Shaping a minibinder for the SCAN box domain of zinc finger protein 445

The surface this binder covers is a mostly helical patch on the SCAN box domain of mouse zinc finger protein 445, where hydrophobic side chains lie among polar and charged ones. The binder is a minibinder of 94 residues. Every structure and effect described here comes from computational prediction, and binding was never measured.

Target sequence: RQLFRQLRYHESSGPLETLSRLQELCRWWMRPDVLSKAQMLELLVLEQFLSILPGELRTWVQLHCPESGAEVVALLEELQRDL

Starting binder: MSEEERQAEIERLEREIMRLEIQIYLLMALQVLALEDMLRRIIEELEAGNDEGLEAFIAGAVREFQAVDAALQEEIEETEEELREAEAALAAVS

Here is the predicted structure of the unmutated complex.
């Protein structure tokens, strides 16, 4: 998890670079002996969504305690609708 | 243009800029969800033990992801251009 956060420093350069980094981390981290592969994927997606957001927006999203990337998308859609 | 009209235009542009910024983040989030969908489908195929045609299945899933990602990237670039135009308009009235 902390390694994913550090790698996100460069993630604004595009989704394909993010994909390559996620694939390397998945080979290292997605072992079935700790979490199911689906649970690890959900956690990685959520961390990736949070890393995309600028500080104020990230804080606002985190206050709603999202448990998935889909919940983050729903929160952002609600905020945009209220503008 | 009166001062009241100028201030109203500033506020309109500020709201438009925020909406465009949120739109860019939404498009990026959709790219990440498309990646998750590709990975989930590959994981499910691996866990099912379907070795026959696995390489072709993976190549197809990657190709489908790449198409969705490219379309979303094009929308991001178009929205970024709109954002730059709105920012320039705000600078001009400020």
């Amino acid at each position: 998890r902390q390694l994913f956060r550090q790698l996100r420093y460069h993630e604004s350069s595009g989704p394909l670079e993010t994909l390559s980094r996620l694939q390397e981390l998945c080979r290292w981290w997605m072992r079935p002996d700790v979490l199911s592969k689906a649970q690890m994927l959900e956690l990685l997606v959520l961390e990736q969504f949070l890393s995309i957001l600028p500080g104020e927006l990230r804080t606002w999203v985190q206050l709603h305690c999202p448990e998935s990337g889909a919940e983050v998308v729903a929160l952002l859609e609600e905020l945009q609708r209220d503008l | 243009m009166s001062e009241e009209e100028r201030q109203a235009e500033i506020e309109r542009l500020e709201r438009e800029i925020m909406r465009l910024e949120i739109q860019i983040y939404l498009l990026m989030a959709l790219q990440v969800l498309a990646l998750e969908d590709m990975l989930r489908r590959i994981i499910e195929e691996l866990e099912a033990g379907n070795d026959e045609g696995l390489e072709a299945f993976i190549a197809g899933a990657v190709r489908e992801f790449q198409a969705v990602d490219a379309a979303l990237q094009e929308e991001i670039e178009e929205t970024e251009e709109e954002l730059r135009e709105a920012e320039a308009a705000l600078a001009a009235v400020s």

Each round makes one or more swaps in the working design, the best variant up to that point.

What happens when leucine 35 goes to tyrosine and glutamate 36 to glutamine? Both sit in the binder's first helix, with unknown contacts, since the starting design cannot be placed reliably on the target. Predicted binding is reduced. The variant's placement is also uncertain, so no contact explains the loss, and both swaps are dropped.

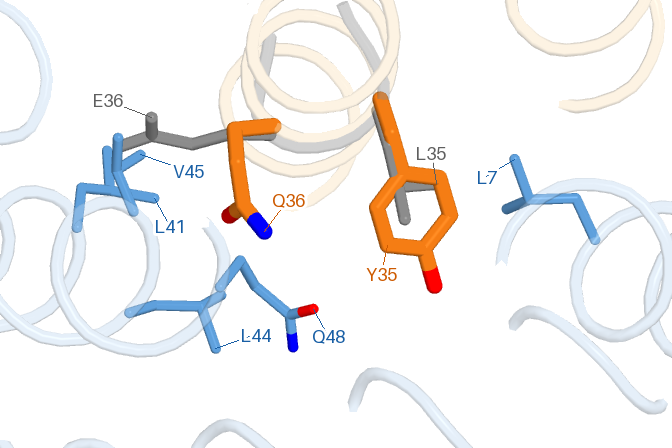
Leucine 35 to tyrosine and glutamate 36 to glutamine, with the old binder overlaid on the new pose, old side chains gray, new ones orange, and target Leu41, Leu44 and Val45 blue. Here and below, any dashes link polar atoms that lie close in one sampled model; the text goes by what most predictions agree on, which may be fewer bonds.

What about tyrosine 25 to threonine with leucine 26 to isoleucine, in the same helix and likewise without known partners? Predicted binding is essentially unchanged. There is still no dependable pose to interpret, and the starting sequence remains the working design.

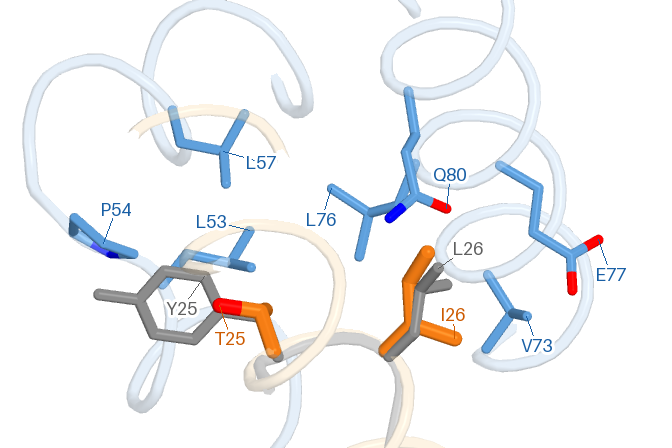
Tyrosine 25 to threonine and leucine 26 to isoleucine, with target Leu53, Pro54, Leu57, Leu76 and Glu77.

How does leucine 26 to isoleucine fare alone, from the same uncertain placement? Predicted binding is improved, and the swap is kept. The binder now has a defined pose, with Ile26 against target Leu76 and Glu77. Isoleucine branches closer to the backbone than leucine, which may suit this spot. The comparison also implies that Thr25 cancels the benefit in the previous round.

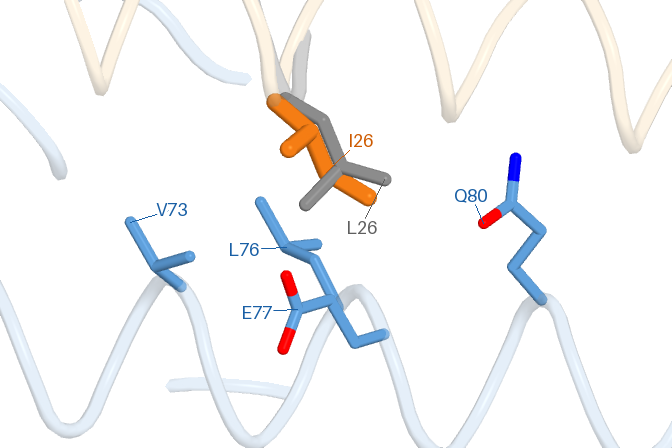
Leucine 26 to isoleucine, with target Val73, Leu76, Glu77 and Gln80.

What follows from glutamine 31 to tryptophan in the first helix and glutamate 80 to tyrosine in the second? Neither original residue has a consistent target contact. The pair is predicted to be tolerated, with no clear gain, and is not kept. The pose shifts, Trp31 meets target Tyr9 and Pro15, and Tyr80 finds no steady partner. New contacts may be offset by those lost with target Phe49 and Leu57.

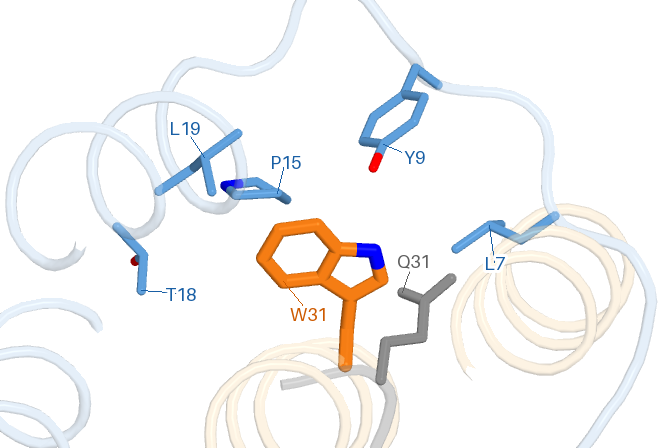
Glutamine 31 to tryptophan, with target Leu7, Tyr9 and Pro15.

And leucine 30 to tyrosine with leucine 33 to glutamate? In the first helix, Leu30 grazes target Val73, while Leu33 rests on target Phe49 and Gly69. Predicted binding is slightly weaker, so both leucines stay. Tyr30 lies against target Val73 and hydrogen bonds to Glu77, and Glu33 hydrogen bonds to the backbone of target Ala70. The pose shifts, however, and losses such as the contact between binder Tyr25 and target Leu57 may outweigh those bonds.

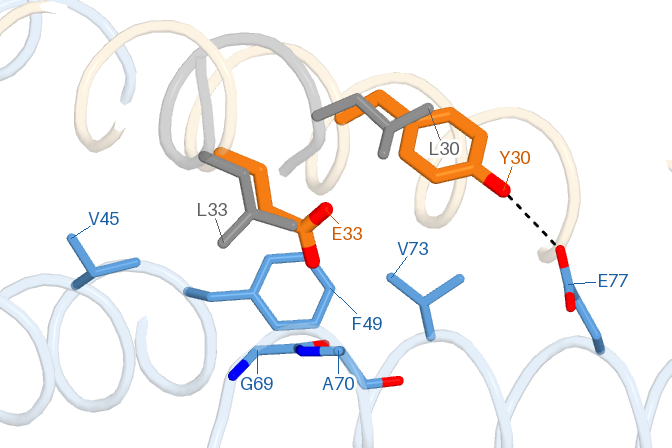
Leucine 30 to tyrosine and leucine 33 to glutamate, with target Phe49, Ala70, Val73 and Glu77.

What does glutamate 47 to glutamine do? Glu47, far along the first helix, forms a salt bridge with target Lys37. The swap is predicted to weaken binding and is discarded. The binder can no longer be placed with confidence. Glutamine is similar in size but neutral, which suggests that the negative charge helps position the helix.

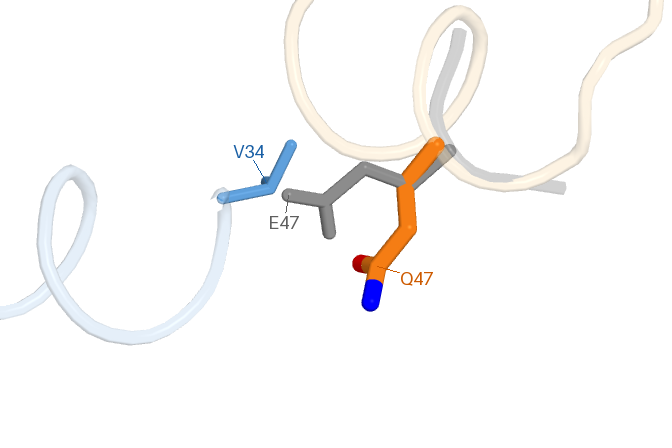
Glutamate 47 to glutamine, with target Val34 and the old binder overlaid on the new pose.

How does the design respond to tyrosine 25 to valine? The tyrosine lies against target Ile52, Leu53, Pro54 and Leu57. The variant underperforms in silico, and Tyr25 stays. Again the pose becomes uncertain. Valine, like threonine earlier, is probably too short to replace an aromatic ring across this hydrophobic patch.

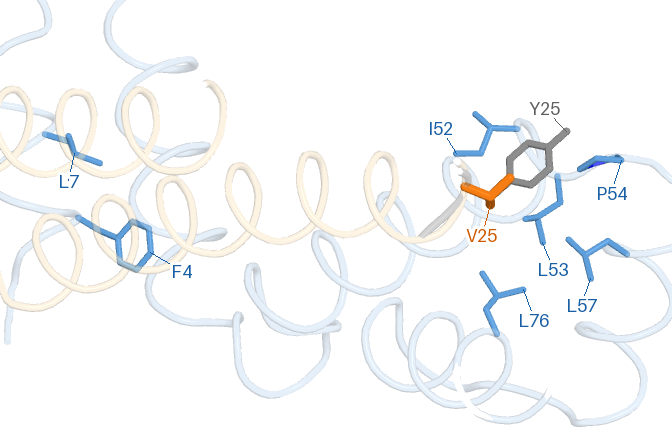
Tyrosine 25 to valine, with target Ile52, Leu53, Pro54 and Leu57.

What comes of arginine 19 to lysine with alanine 29 to glycine, both in the first helix? Arg19 touches target Gln80 and Leu83, with a backbone hydrogen bond to the former and a hydrogen bond to the backbone of the latter. Ala29 sits against target Phe49. Predicted binding is much stronger, and both swaps enter the working design. Lys19 preserves arginine's contacts, while Gly29 only brushes target Phe49, and binder Val32 and Leu33 lose their packing against that ring. Glycine might relieve crowding, but the contacts do not explain so large a gain, and neither swap can be credited alone.

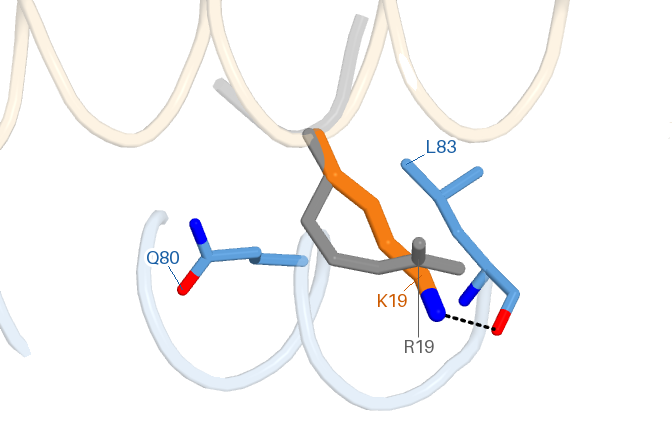
Arginine 19 to lysine, with target Gln80 and Leu83.

What if lysine 19 goes to asparagine and glutamate 47 to glutamine? Lys19 engages target Gln80 and Leu83, and Glu47 pairs with target Lys37. The combination is predicted to be severely damaging and is dropped. Asn19 adds a hydrogen bond to target Gln80 but loses the one to Leu83, while Gln47 touches target Val34 and Lys37 without a salt bridge. The missing charge is a likely contributor, given the result for Gln47 alone.

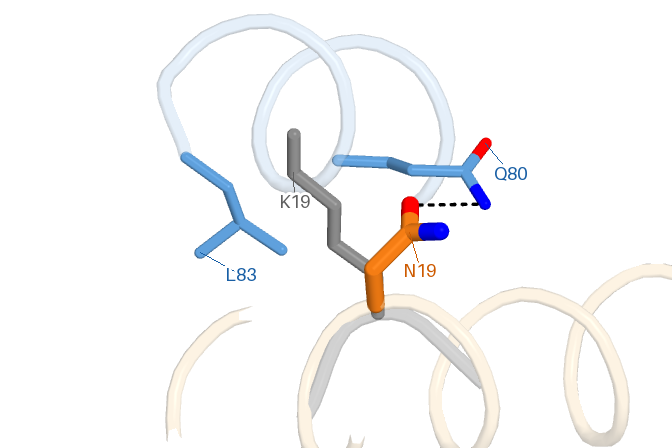
Lysine 19 to asparagine, with target Gln80 and Leu83 and the old binder overlaid on the new pose.

How do methionine 18 to leucine and valine 32 to leucine fare? In the first helix, Met18 leans on target Leu83, and Val32 only skims target Val45, Gln48 and Ile52. Predicted binding is greatly improved, and both are carried forward. Leu32 settles against target Gln48 and Phe49, while Leu18 makes only faint contact with Leu83 and binder Tyr25 leaves target Ile52. The longer side chain at 32 plausibly fills space that valine cannot, although its effect is not isolated.

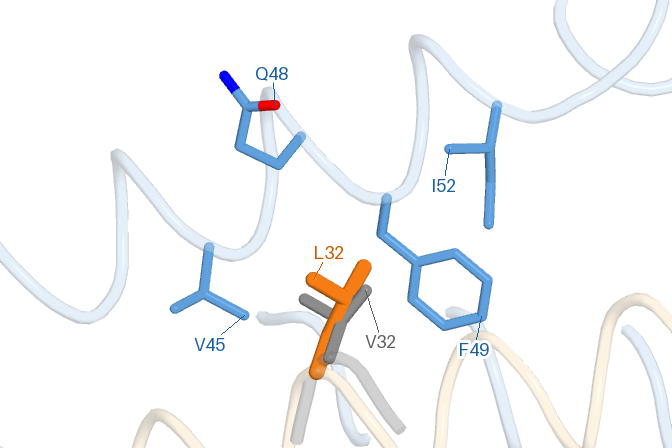
Valine 32 to leucine, with target Val45, Gln48, Phe49 and Ile52.

What about glycine 29 to valine with leucine 33 to serine? Gly29 lightly touches target Phe49 and Val73, and Leu33 covers target Gly69 and Ala70. Predicted binding is sharply reduced, so neither is kept. Val29 contacts target Phe49, Gly69, Val72 and Val73, and Ser33 meets Phe49 in place of leucine's partners. Bulk at 29 may hinder the helix's close approach, and serine may give up useful hydrophobic cover.

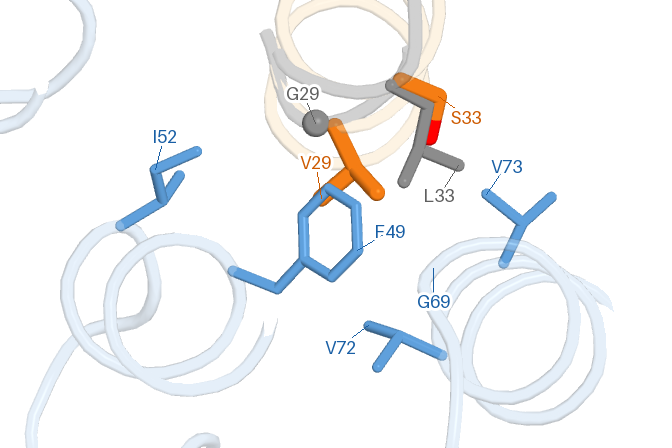
Glycine 29 to valine and leucine 33 to serine, with target Phe49, Gly69, Val72 and Val73 and the old binder overlaid on the new pose.

What results from lysine 19 to leucine with isoleucine 43 to tyrosine? Lys19 still engages target Gln80 and Leu83, and Ile43, in the first helix, lies along target Lys37. The pair underperforms in silico and is set aside. Leu19 keeps both neighbours but loses the hydrogen bond to Leu83, which binder Arg15 now supplies. Tyr43 stays against target Lys37, yet the salt bridge from binder Glu47 disappears, perhaps disturbed by the larger ring. That loss could account for the decline.

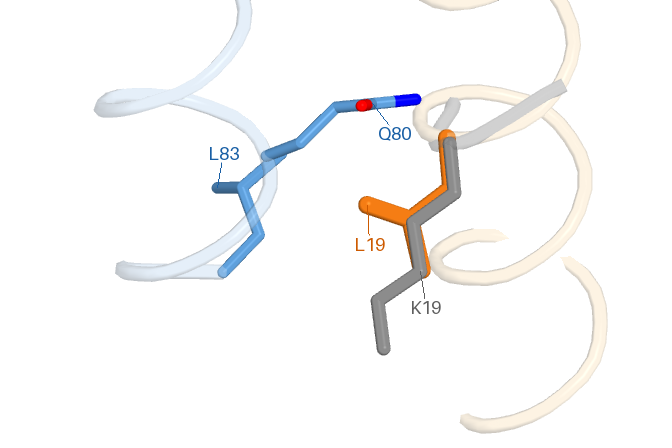
Lysine 19 to leucine, with target Gln80 and Leu83.

And lysine 19 to arginine with glutamate 47 to aspartate? The lysine contacts target Gln80 and Leu83, and the glutamate target Lys37. Predicted binding is about unchanged, and the working design stands. Asp47 keeps the salt bridge, suggesting that charge matters more than length there. Arg19 retains target Gln80 but releases Leu83, a loss that new binder contacts with target Leu7 may balance.

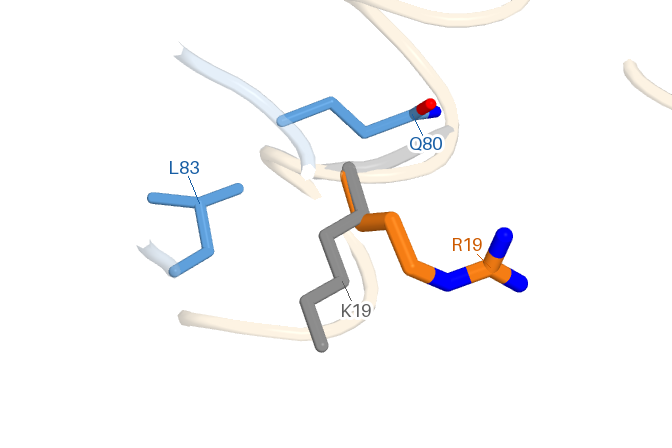
Lysine 19 to arginine, with target Gln80 and Leu83 and the old binder overlaid on the new pose.

What happens with tyrosine 25 to tryptophan and glutamate 36 to tyrosine? Tyr25 rests on target Leu53, Pro54 and Leu57, while Glu36 lies against target Leu41 and Val45, near the like charge of Glu42. Predicted binding is far weaker, and both swaps are rejected. Trp25 keeps the same partners, and Tyr36 extends to target Leu7, Leu22 and Leu44, but binder Leu33 loses target Ala70 and binder Leu39 loses target Leu41. The added bulk may unseat the helix, though either swap could be responsible.

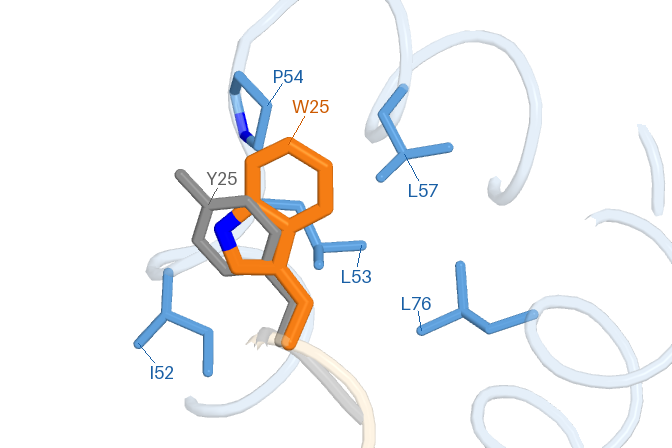
Tyrosine 25 to tryptophan, with target Leu53, Pro54 and Leu57 and the old binder overlaid on the new pose.

Which design is best overall? It combines methionine 18 to leucine, arginine 19 to lysine, leucine 26 to isoleucine, alanine 29 to glycine and valine 32 to leucine. It far outperforms the start in silico and has a confidently predicted interface.

Final binder: MSEEERQAEIERLEREILKLEIQIYILMGLQLLALEDMLRRIIEELEAGNDEGLEAFIAGAVREFQAVDAALQEEIEETEEELREAEAALAAVS

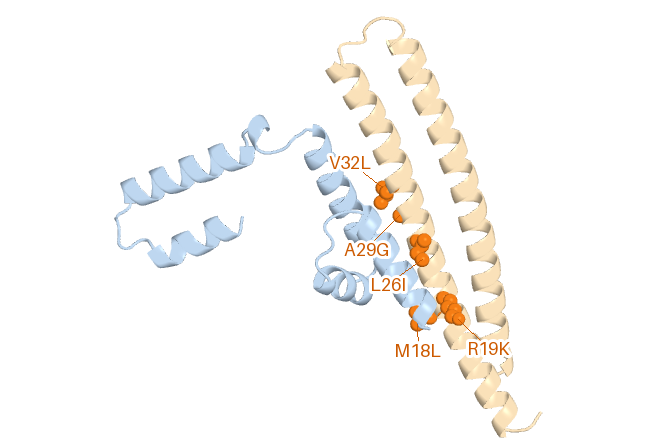
The whole final complex, with the target pale blue, the binder pale orange and side chains that differ from the start as orange spheres.

What does this target want from a binder? The predictions favor one long helix with a hydrophobic middle. Binder Tyr25 covers target Leu53, Pro54 and Leu57, and binder Ile22 and Ile26 meet target Leu76. Leucines at binder positions 32, 33 and 39 cover target Phe49, Ala70 and Leu41 respectively, and the best designs have tiny glycine at 29.

Polar contacts flank this middle. At one end, the predictions favor an acidic residue at binder position 47 opposite target Lys37. At the other, binder Lys19 and Gln23 hydrogen bond to target Gln80, and arginine also appears acceptable at 19. The predictions disfavor neutralizing position 47 or putting a short, branched residue at 25. On the less certain evidence of paired swaps, they also disfavor polar residues at 33 and extra bulk at 29, 36 or 43, even where it creates new contacts.